Biochemist: The target is a bacterial DUF2442 domain-containing protein, possibly just one domain of it, and the binder is a nanobody.

Target: MGILAAAADERVADVRFDEDRLIVDLMDGRTIAVPLAWYPRLFEATPAQRAHWEKIGAGYGIHWPDIDEDLSTEGLLRGAPAPRVKAA

Starting nanobody: QVQLVESGGGLAQAGGSLRLSCAASGRTSSLKAMAWFRQPPGKEREFVAAGLTSRPTTYYADSVKGRFTISRDNAKNTVYLQMNSLKPEDTAVYYCAAGDRRAMADEDDVDYWGQGTQVTVSS

Predicted starting complex, target first:
């Protein structure tokens, strides 16, 4: 039996970093990786500051108290602006 | 201490709209987040939406994204929940919540609760 995918669940399960990326695991099994350079406060933070995060907004957000940074999982998933619909 | 008072509940038809308000009073300068929770009949209370007091960041439960909008008026220490495209499953007692911490990860992070306002959506 393969892994049965749950319905979408965009709440944070874990937050990790590699050398140049922020990596967020979601409760539904997806993983989002974004460049740290997109988030200057995280980019300039120490490893200890990056590791000191907490869930906010019922798990739909991440807060880093030491650097006063807040991200939402919705914002991470949308990374780029939503596609524009050309005016009629 | 902080007191929260909800208003704006009532009856709506499916597809309709309601706007809830929650006014905060007392030592409100310490509040970091305000939120809405709801308790459907016979179910556990669940998160709906939250907003931070210091920035425009908002969070929504998956079930309400695109239909509900939380907003805040800092001058009035009031948070609003605009509920559009209402469904019968939105029927619940809606609670305003606030905290001195941004976490609001679940009910255990809530420092202050309102008394609740009933929203009933008929099909």
């Amino acid at each position: 039996m393969g892994i049965l995918a749950a319905a979408a669940d965009e709440r944070v399960a874990d937050v990790r970093f590699d050398e140049d990326r922020l990596i967020v695991d979601l409760m539904d099994g997806r993983t989002i990786a974004v460049p740290l350079a997109w988030y200057p406060r995280l980019f300039e933070a120490t490893p200890a500051q990056r590791a000191h995060w907490e869930k906010i907004g019922a798990g739909y957000g991440i807060h880093w108290p030491d650097i006063d940074e807040d991200l939402s999982t919705e914002g991470l998933l949308r990374g780029a602006p939503a596609p524009r619909v050309k005016a009629a | 201490q902080v007191q929260l008072v909800e208003s704006g509940g009532g009856l709506a038809q499916a597809g309709g709209s309601l706007r809830l308000s929650c006014a905060a009073s007392g030592r409100t300068s310490s509040l970091k987040a305000m939120a809405w929770f709801r308790q459907p009949p016979g179910k556990e209370r669940e998160f709906v939406a939250a907003g931070l007091t210091s920035r425009p960041t908002t969070y929504y439960a998956d079930s309400v994204k695109g239909r509900f909008t939380i907003s805040r008026d800092n001058a009035k220490n009031t948070v609003y929940l605009q509920m559009n495209s209402l469904k019968p499953e939105d029927t619940a007692v809606y609670y305003c919540a606030a905290g001195d911490r941004r976490a609001m990860a679940d009910e255990d992070d809530v420092d202050y609760w309102g008394q609740g306002t009933q929203v009933t959506v008929s099909s």

What does the site look like?

Structural biologist: The target offers strand residues, including Lys55, Ile56, His63, Asp68 and Asp70, and a loop from Gly57 to Tyr60. Another loop contributes Asp9 and Glu10, and a helix adds Thr73 and Glu74. Numbering runs sequentially along each chain, without an antibody scheme. All structures and outcomes here are computed predictions, untested by experiment.

Biochemist: What does R102T do in the nanobody's CDR3?

Structural biologist: It ranks worse than the start. Arg102 forms salt bridges with the target's Asp68 and Asp70 and a hydrogen bond with His63. Threonine is probably too short to replace them, and the candidate has no reliable pose.

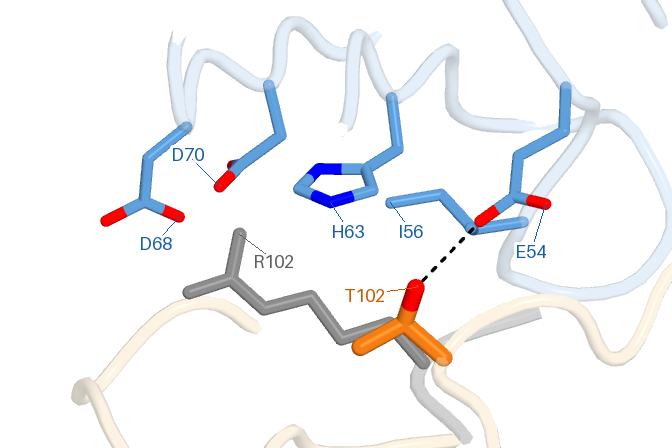
R102T near the target's His63, Asp68 and Asp70, with the old side chain gray, the new one orange and target residues blue. These views use one predicted model apiece and draw its polar contacts as dashes; the discussion ignores those that don't recur across predictions.

Biochemist: And Y59W in CDR2, together with R102L?

Structural biologist: The pair is expected to hurt. Tyr59 lies against the target's Ile56, Gly57, Tyr60, Gly61 and Ser72. Tryptophan may crowd that surface, while leucine gives up Arg102's charge. With the pose uncertain and both changed, I can't apportion the blame.

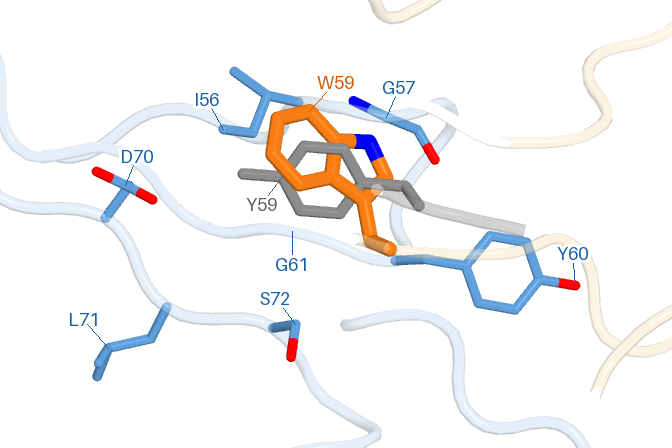
Y59W beside the target's Ile56, Gly57, Tyr60 and Ser72.

Biochemist: How about R55K with Y59K, both in CDR2?

Structural biologist: That candidate ranks far worse, with no dependable placement. The binder's Arg55 pairs with the target's Asp68 and Asp70 and hydrogen-bonds to the Asp68 backbone. Lysine keeps that charge with fewer hydrogen-bonding options, and at 59 it replaces a flat ring with a flexible chain. Either could matter.

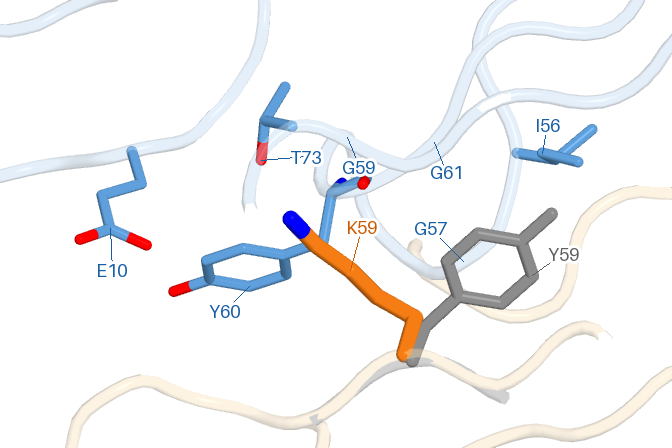
Y59K laid onto the earlier design's pose, near the target's Ile56, Gly57 and Tyr60.

Biochemist: What happens with A33I in CDR1?

Structural biologist: The modelled interface improves, making this the running best. Ala33 has no consistent contact, whereas isoleucine reaches the target's Ile56, a suitable hydrophobic partner. CDR3 adjusts too: Arg102 meets Ile56 and loses its His63 hydrogen bond, Ala103 touches the target's Glu54, and Met104 gains a backbone hydrogen bond to the target's Lys55.

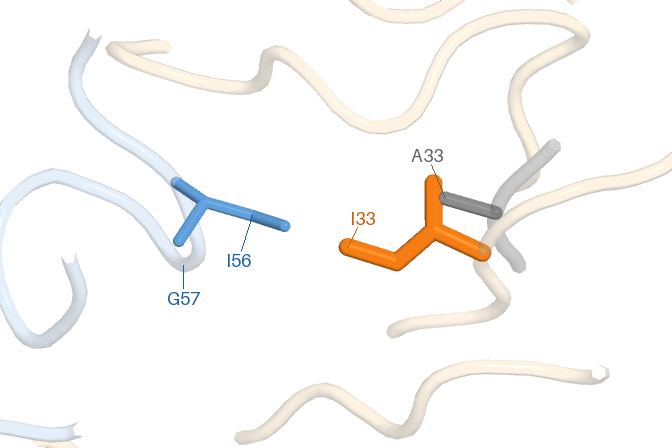
A33I beside the target's Ile56 and Gly57.

Biochemist: Keeping Ile33, what about R55Y plus R102L?

Structural biologist: The modelled interface deteriorates. Tyr55 hydrogen-bonds to the target's Asp68 and leans on Arg84, and Leu102 still touches Ile56 and His63. However, both positions lose their salt bridges to Asp68 and Asp70. Leaving those acids without a positive partner is a plausible cause, though neither edit is isolated.

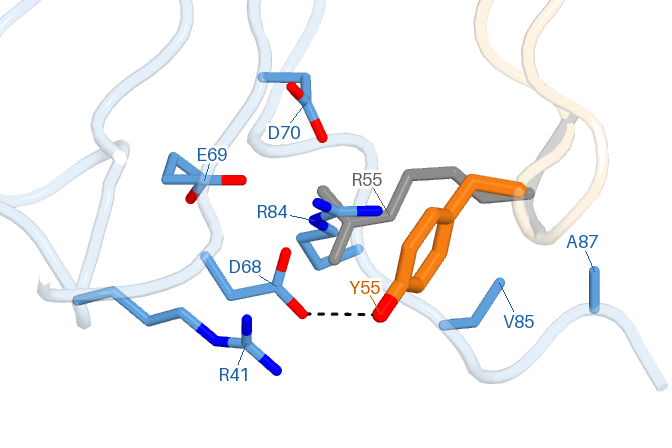
R55Y near the target's Asp68, Asp70 and Arg84.

Biochemist: How does L52F in CDR2 fare?

Structural biologist: Far worse than the running best. Leu52 rests against the target's Asp70, and with phenylalanine the nanobody has no trustworthy pose. I suspect the rigid ring needs more room than this spot allows.

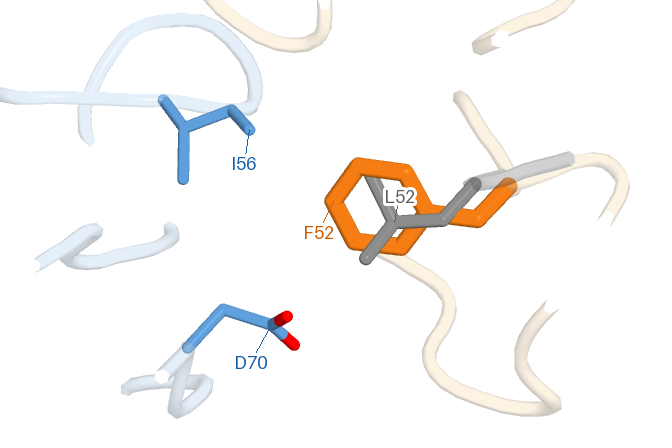
L52F beside the target's Ile56 and Asp70.

Biochemist: And R102Q?

Structural biologist: The ranking is about the same, so Arg102 stays. Glutamine loses the salt bridges but still lies against the target's Ile56 and His63, and hydrogen-bonds to His63 and Asp70. A long, neutral polar side chain can apparently stand in for arginine.

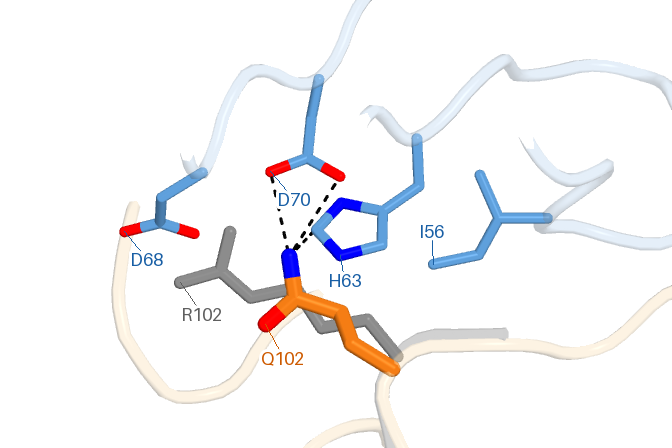
R102Q among the target's Ile56, His63, Asp68 and Asp70.

Biochemist: What does S54N do in CDR2?

Structural biologist: It is expected to make little difference and isn't kept. Neither serine nor asparagine makes lasting contact with the target, so the amide has no partner there.

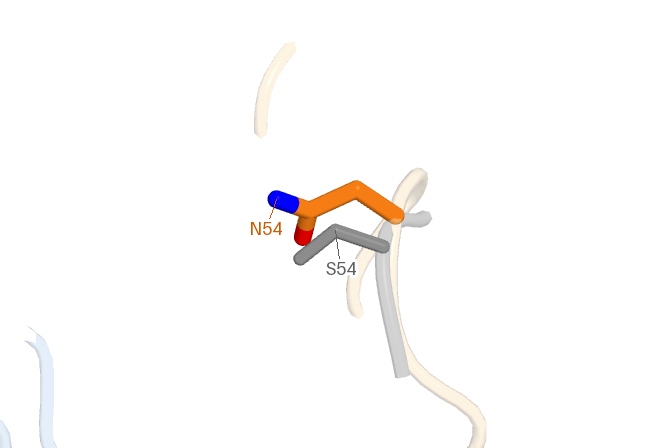
S54N, with no target residue close enough to be drawn.

Biochemist: What about P56T in the same loop?

Structural biologist: The modelled interface holds roughly level, and proline remains. The binder's Pro56 only grazes the target's Pro83 and Arg84, while threonine settles against Lys86. This seems to trade one peripheral contact for another.

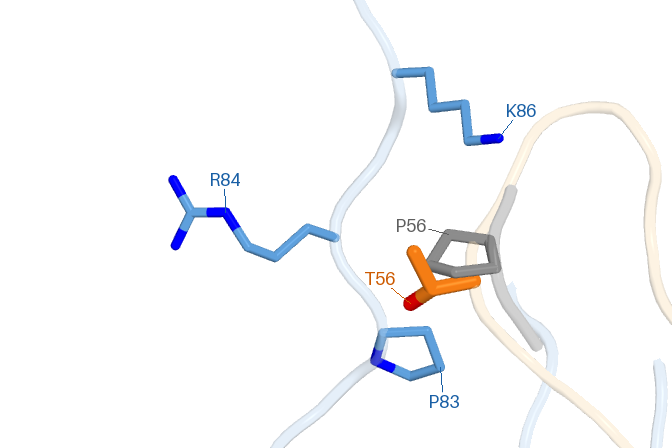
P56T near the target's Pro83, Arg84 and Lys86.

Biochemist: And A50S, also in CDR2?

Structural biologist: That is expected to hurt badly. Alanine and serine both just brush the target's Gly57, so the local contact doesn't explain it. Elsewhere, Met104 loses its backbone bond to the target's Lys55, Ala105 leaves that same lysine, and the binder's Lys65 leaves Glu74. Perhaps the hydroxyl disturbs how the nanobody sits.

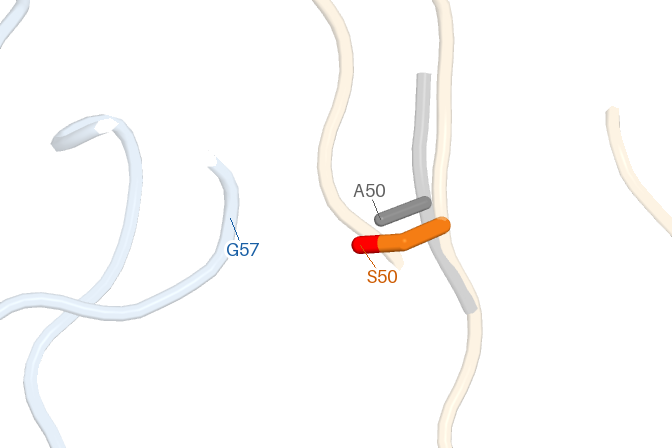
A50S beside the target's Gly57.

Biochemist: How does R102K compare?

Structural biologist: It ranks far better and becomes the running best. Like arginine, lysine lies along the target's Ile56, His63 and Asp70 and forms salt bridges with Asp68 and Asp70. Its compact charged tip may fit more comfortably, but the unchanged partners don't account for so large a gain.

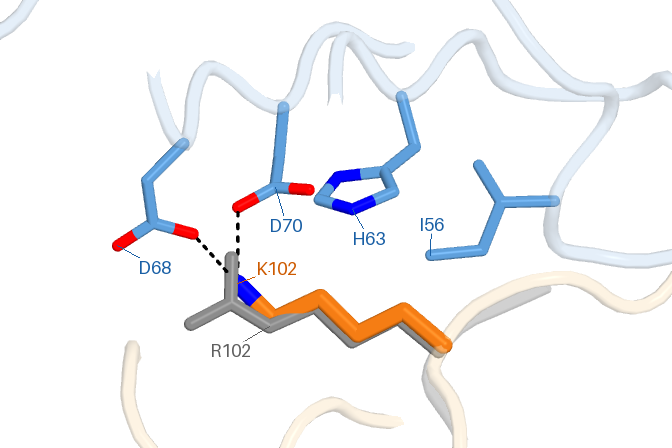
R102K among the target's Ile56, His63, Asp68 and Asp70.

Biochemist: With Ile33 and Lys102 in place, what about I33W?

Structural biologist: It ranks about level, so isoleucine stays. Tryptophan gives up the contact with the target's Ile56, while Met104 gains packing against Gly57 and Ala58. These may offset each other, and a larger residue at 33 could matter partly by shaping CDR3.

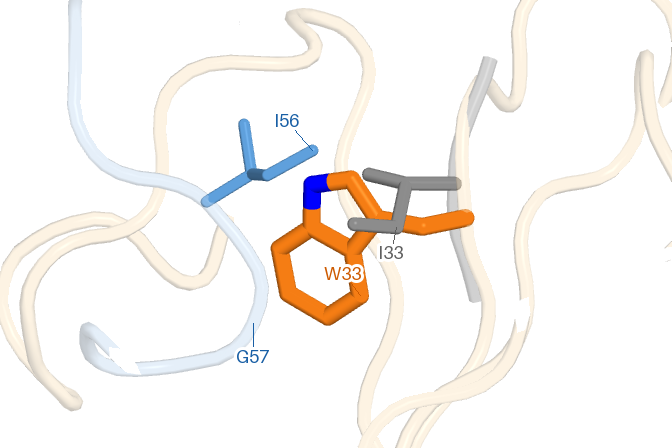
I33W near the target's Ile56 and Gly57.

Biochemist: What comes of Y59R?

Structural biologist: The modelled interface deteriorates sharply, and the pose becomes unreliable. Tyrosine's ring covers the target's Ile56, Gly57, Tyr60, Gly61 and Ser72. Glycines leave the backbone exposed, and that uncharged surface probably suits a flat ring of this size better than a flexible cation.

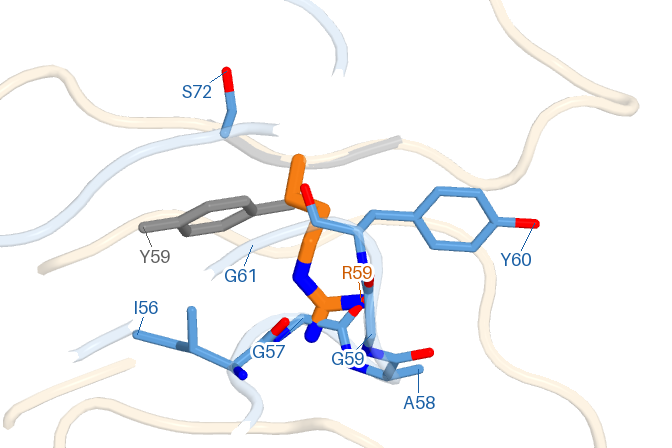
Y59R laid onto the earlier design's pose, near the target's Ile56, Gly57, Tyr60 and Ser72.

Biochemist: And K102H?

Structural biologist: It ranks worse. Histidine keeps contact with the target's Ile56 and His63 but loses the salt bridges to Asp68 and Asp70, and the binder's Arg55 loses one to Glu69. Shorter and mostly neutral, histidine seems unable to engage the aspartates as lysine does, or even as glutamine does with Asp70.

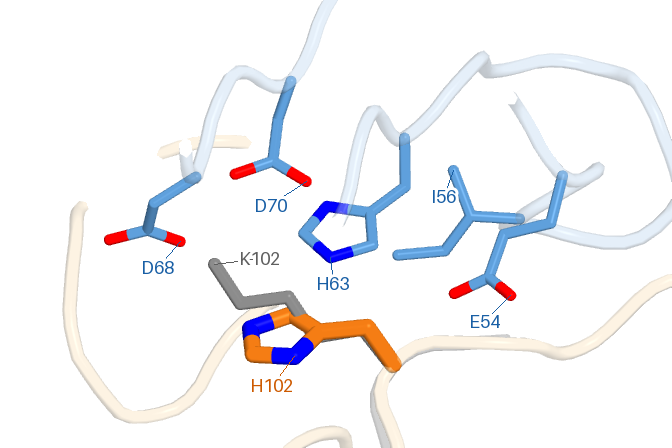
K102H near the target's Ile56, His63, Asp68 and Asp70.

Biochemist: What about R55N in CDR2 with A105N in CDR3?

Structural biologist: Together they are expected to help, giving a new running best. Asn55 trades salt bridges with the target's Asp68, Glu69 and Asp70 for a hydrogen bond to Asp70, and removes a positive charge near Arg41. Ala105 only touches the target's Lys55, whereas Asn105 hydrogen-bonds to the backbone of Lys55, Ile56, Ala58 and Gly59. An amide suits exposed backbone because it both donates and accepts. Met104 loses a backbone bond to Gly57. The credit belongs to the pair.

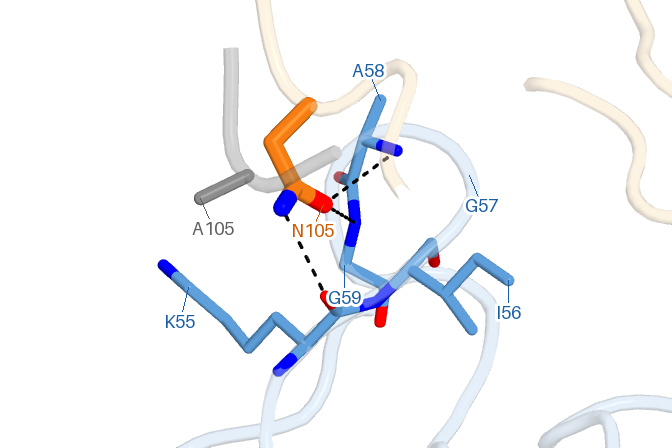
A105N beside the target's stretch from Lys55 to Gly59.

Biochemist: Carrying both asparagines forward, what does L52V do?

Structural biologist: The ranking hardly moves, and leucine stays. Valine only skims the target's Ile56 and Asp70, so leucine's closer packing on Asp70 appears dispensable.

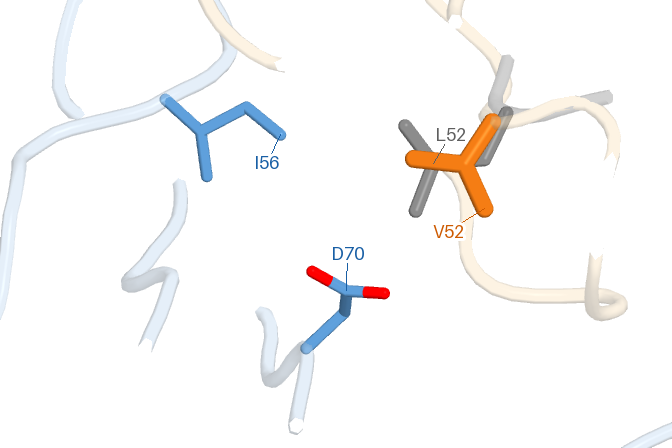
L52V near the target's Ile56 and Asp70.

Biochemist: And L52Y?

Structural biologist: That ranks far worse. Tyrosine reaches the target's Ile56 and hydrogen-bonds to the Gly57 backbone, and Ala103 and Met104 gain contacts. But Ile33 loses Ile56, Lys102 loses its Asp68 salt bridge, and Lys65 no longer packs against Glu10. The ring seems to displace its neighbours, consistent with the phenylalanine result.

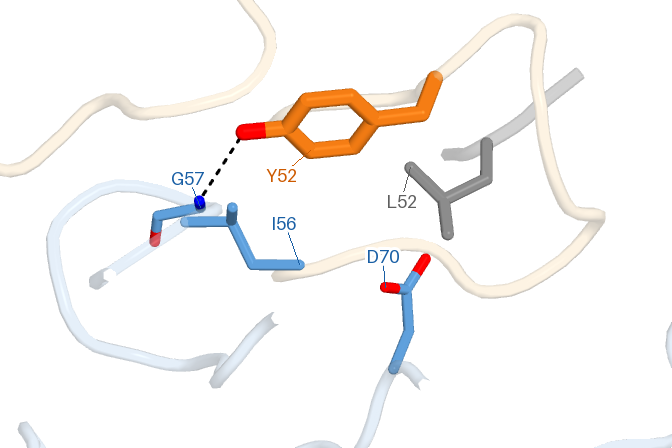
L52Y beside the target's Ile56, Gly57 and Asp70.

Biochemist: How does N105I fare?

Structural biologist: It is expected to hurt considerably. Isoleucine touches only the target's Lys55, and its side chain cannot make asparagine's hydrogen bonds to the backbone. Ala103 also loses its backbone bond to Gly57, while Met104 gains one. This suggests that the amide matters more than bulk.

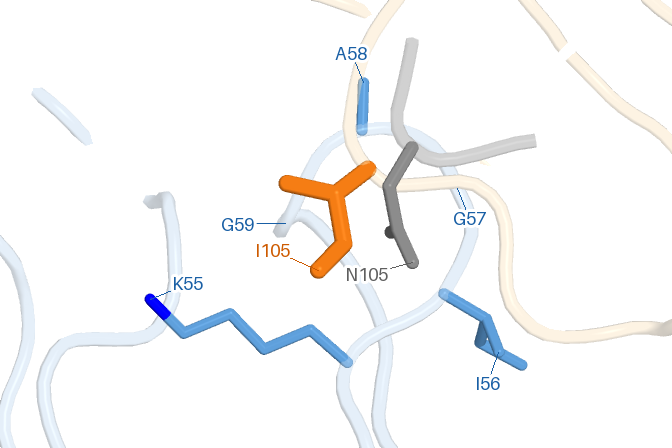
N105I beside the target's stretch from Lys55 to Gly59.

Biochemist: What about K102R with N105A?

Structural biologist: The modelled interface deteriorates markedly. Arginine keeps lysine's partners, but alanine makes only glancing contact with the target's Lys55, Ala58 and Gly59. Met104 gains backbone bonds to Lys55 and Gly57, while Ala103 loses its own to Gly57 and Lys65 loses packing on Glu10. Earlier candidates favor both Lys102 and Asn105, so either reversal could contribute.

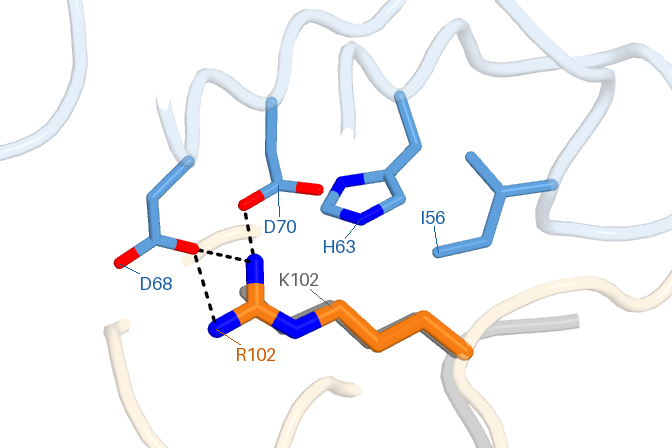
K102R among the target's Ile56, His63, Asp68 and Asp70.

Biochemist: Which design comes out best overall?

Structural biologist: The one carrying A33I, R55N, R102K and A105N. It ranks far better than the start, and its interface is predicted with confidence.

Final nanobody: QVQLVESGGGLAQAGGSLRLSCAASGRTSSLKIMAWFRQPPGKEREFVAAGLTSNPTTYYADSVKGRFTISRDNAKNTVYLQMNSLKPEDTAVYYCAAGDRKAMNDEDDVDYWGQGTQVTVSS

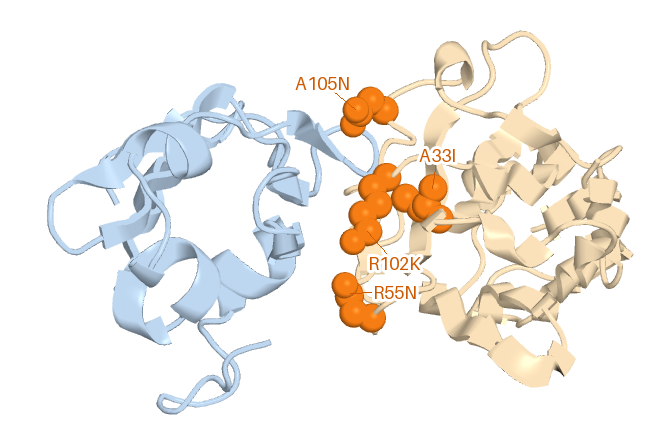
The whole final complex, with the target pale blue, the binder pale orange and side chains that differ from the start as orange spheres.

Biochemist: So what does this target want from a binder?

Structural biologist: The predictions favor a close fit around the target's stretch from Lys55 to Gly61. On the binder, that means tyrosine at 59, a hydrophobic residue larger than alanine at 33, and asparagine at 105 to hydrogen-bond with the target backbone, alongside the backbone bonds from Ala103 and Met104. Framework residues Phe47, Ala61 and Asp62 meet the target's Tyr60, and Lys65 pairs with Glu10, though no edit tests them.

For the target's Asp68 and Asp70, the predictions favor lysine at 102, clearly ahead of arginine. In that setting binder position 55 can be neutral, although its asparagine appears only with accompanying edits. Position 52 suits leucine or valine, and 54 and 56 tolerate the edits tried.

They argue against aromatic rings at 52, serine at 50, arginine at 59, threonine or histidine at 102, and a nonpolar replacement for Asn105.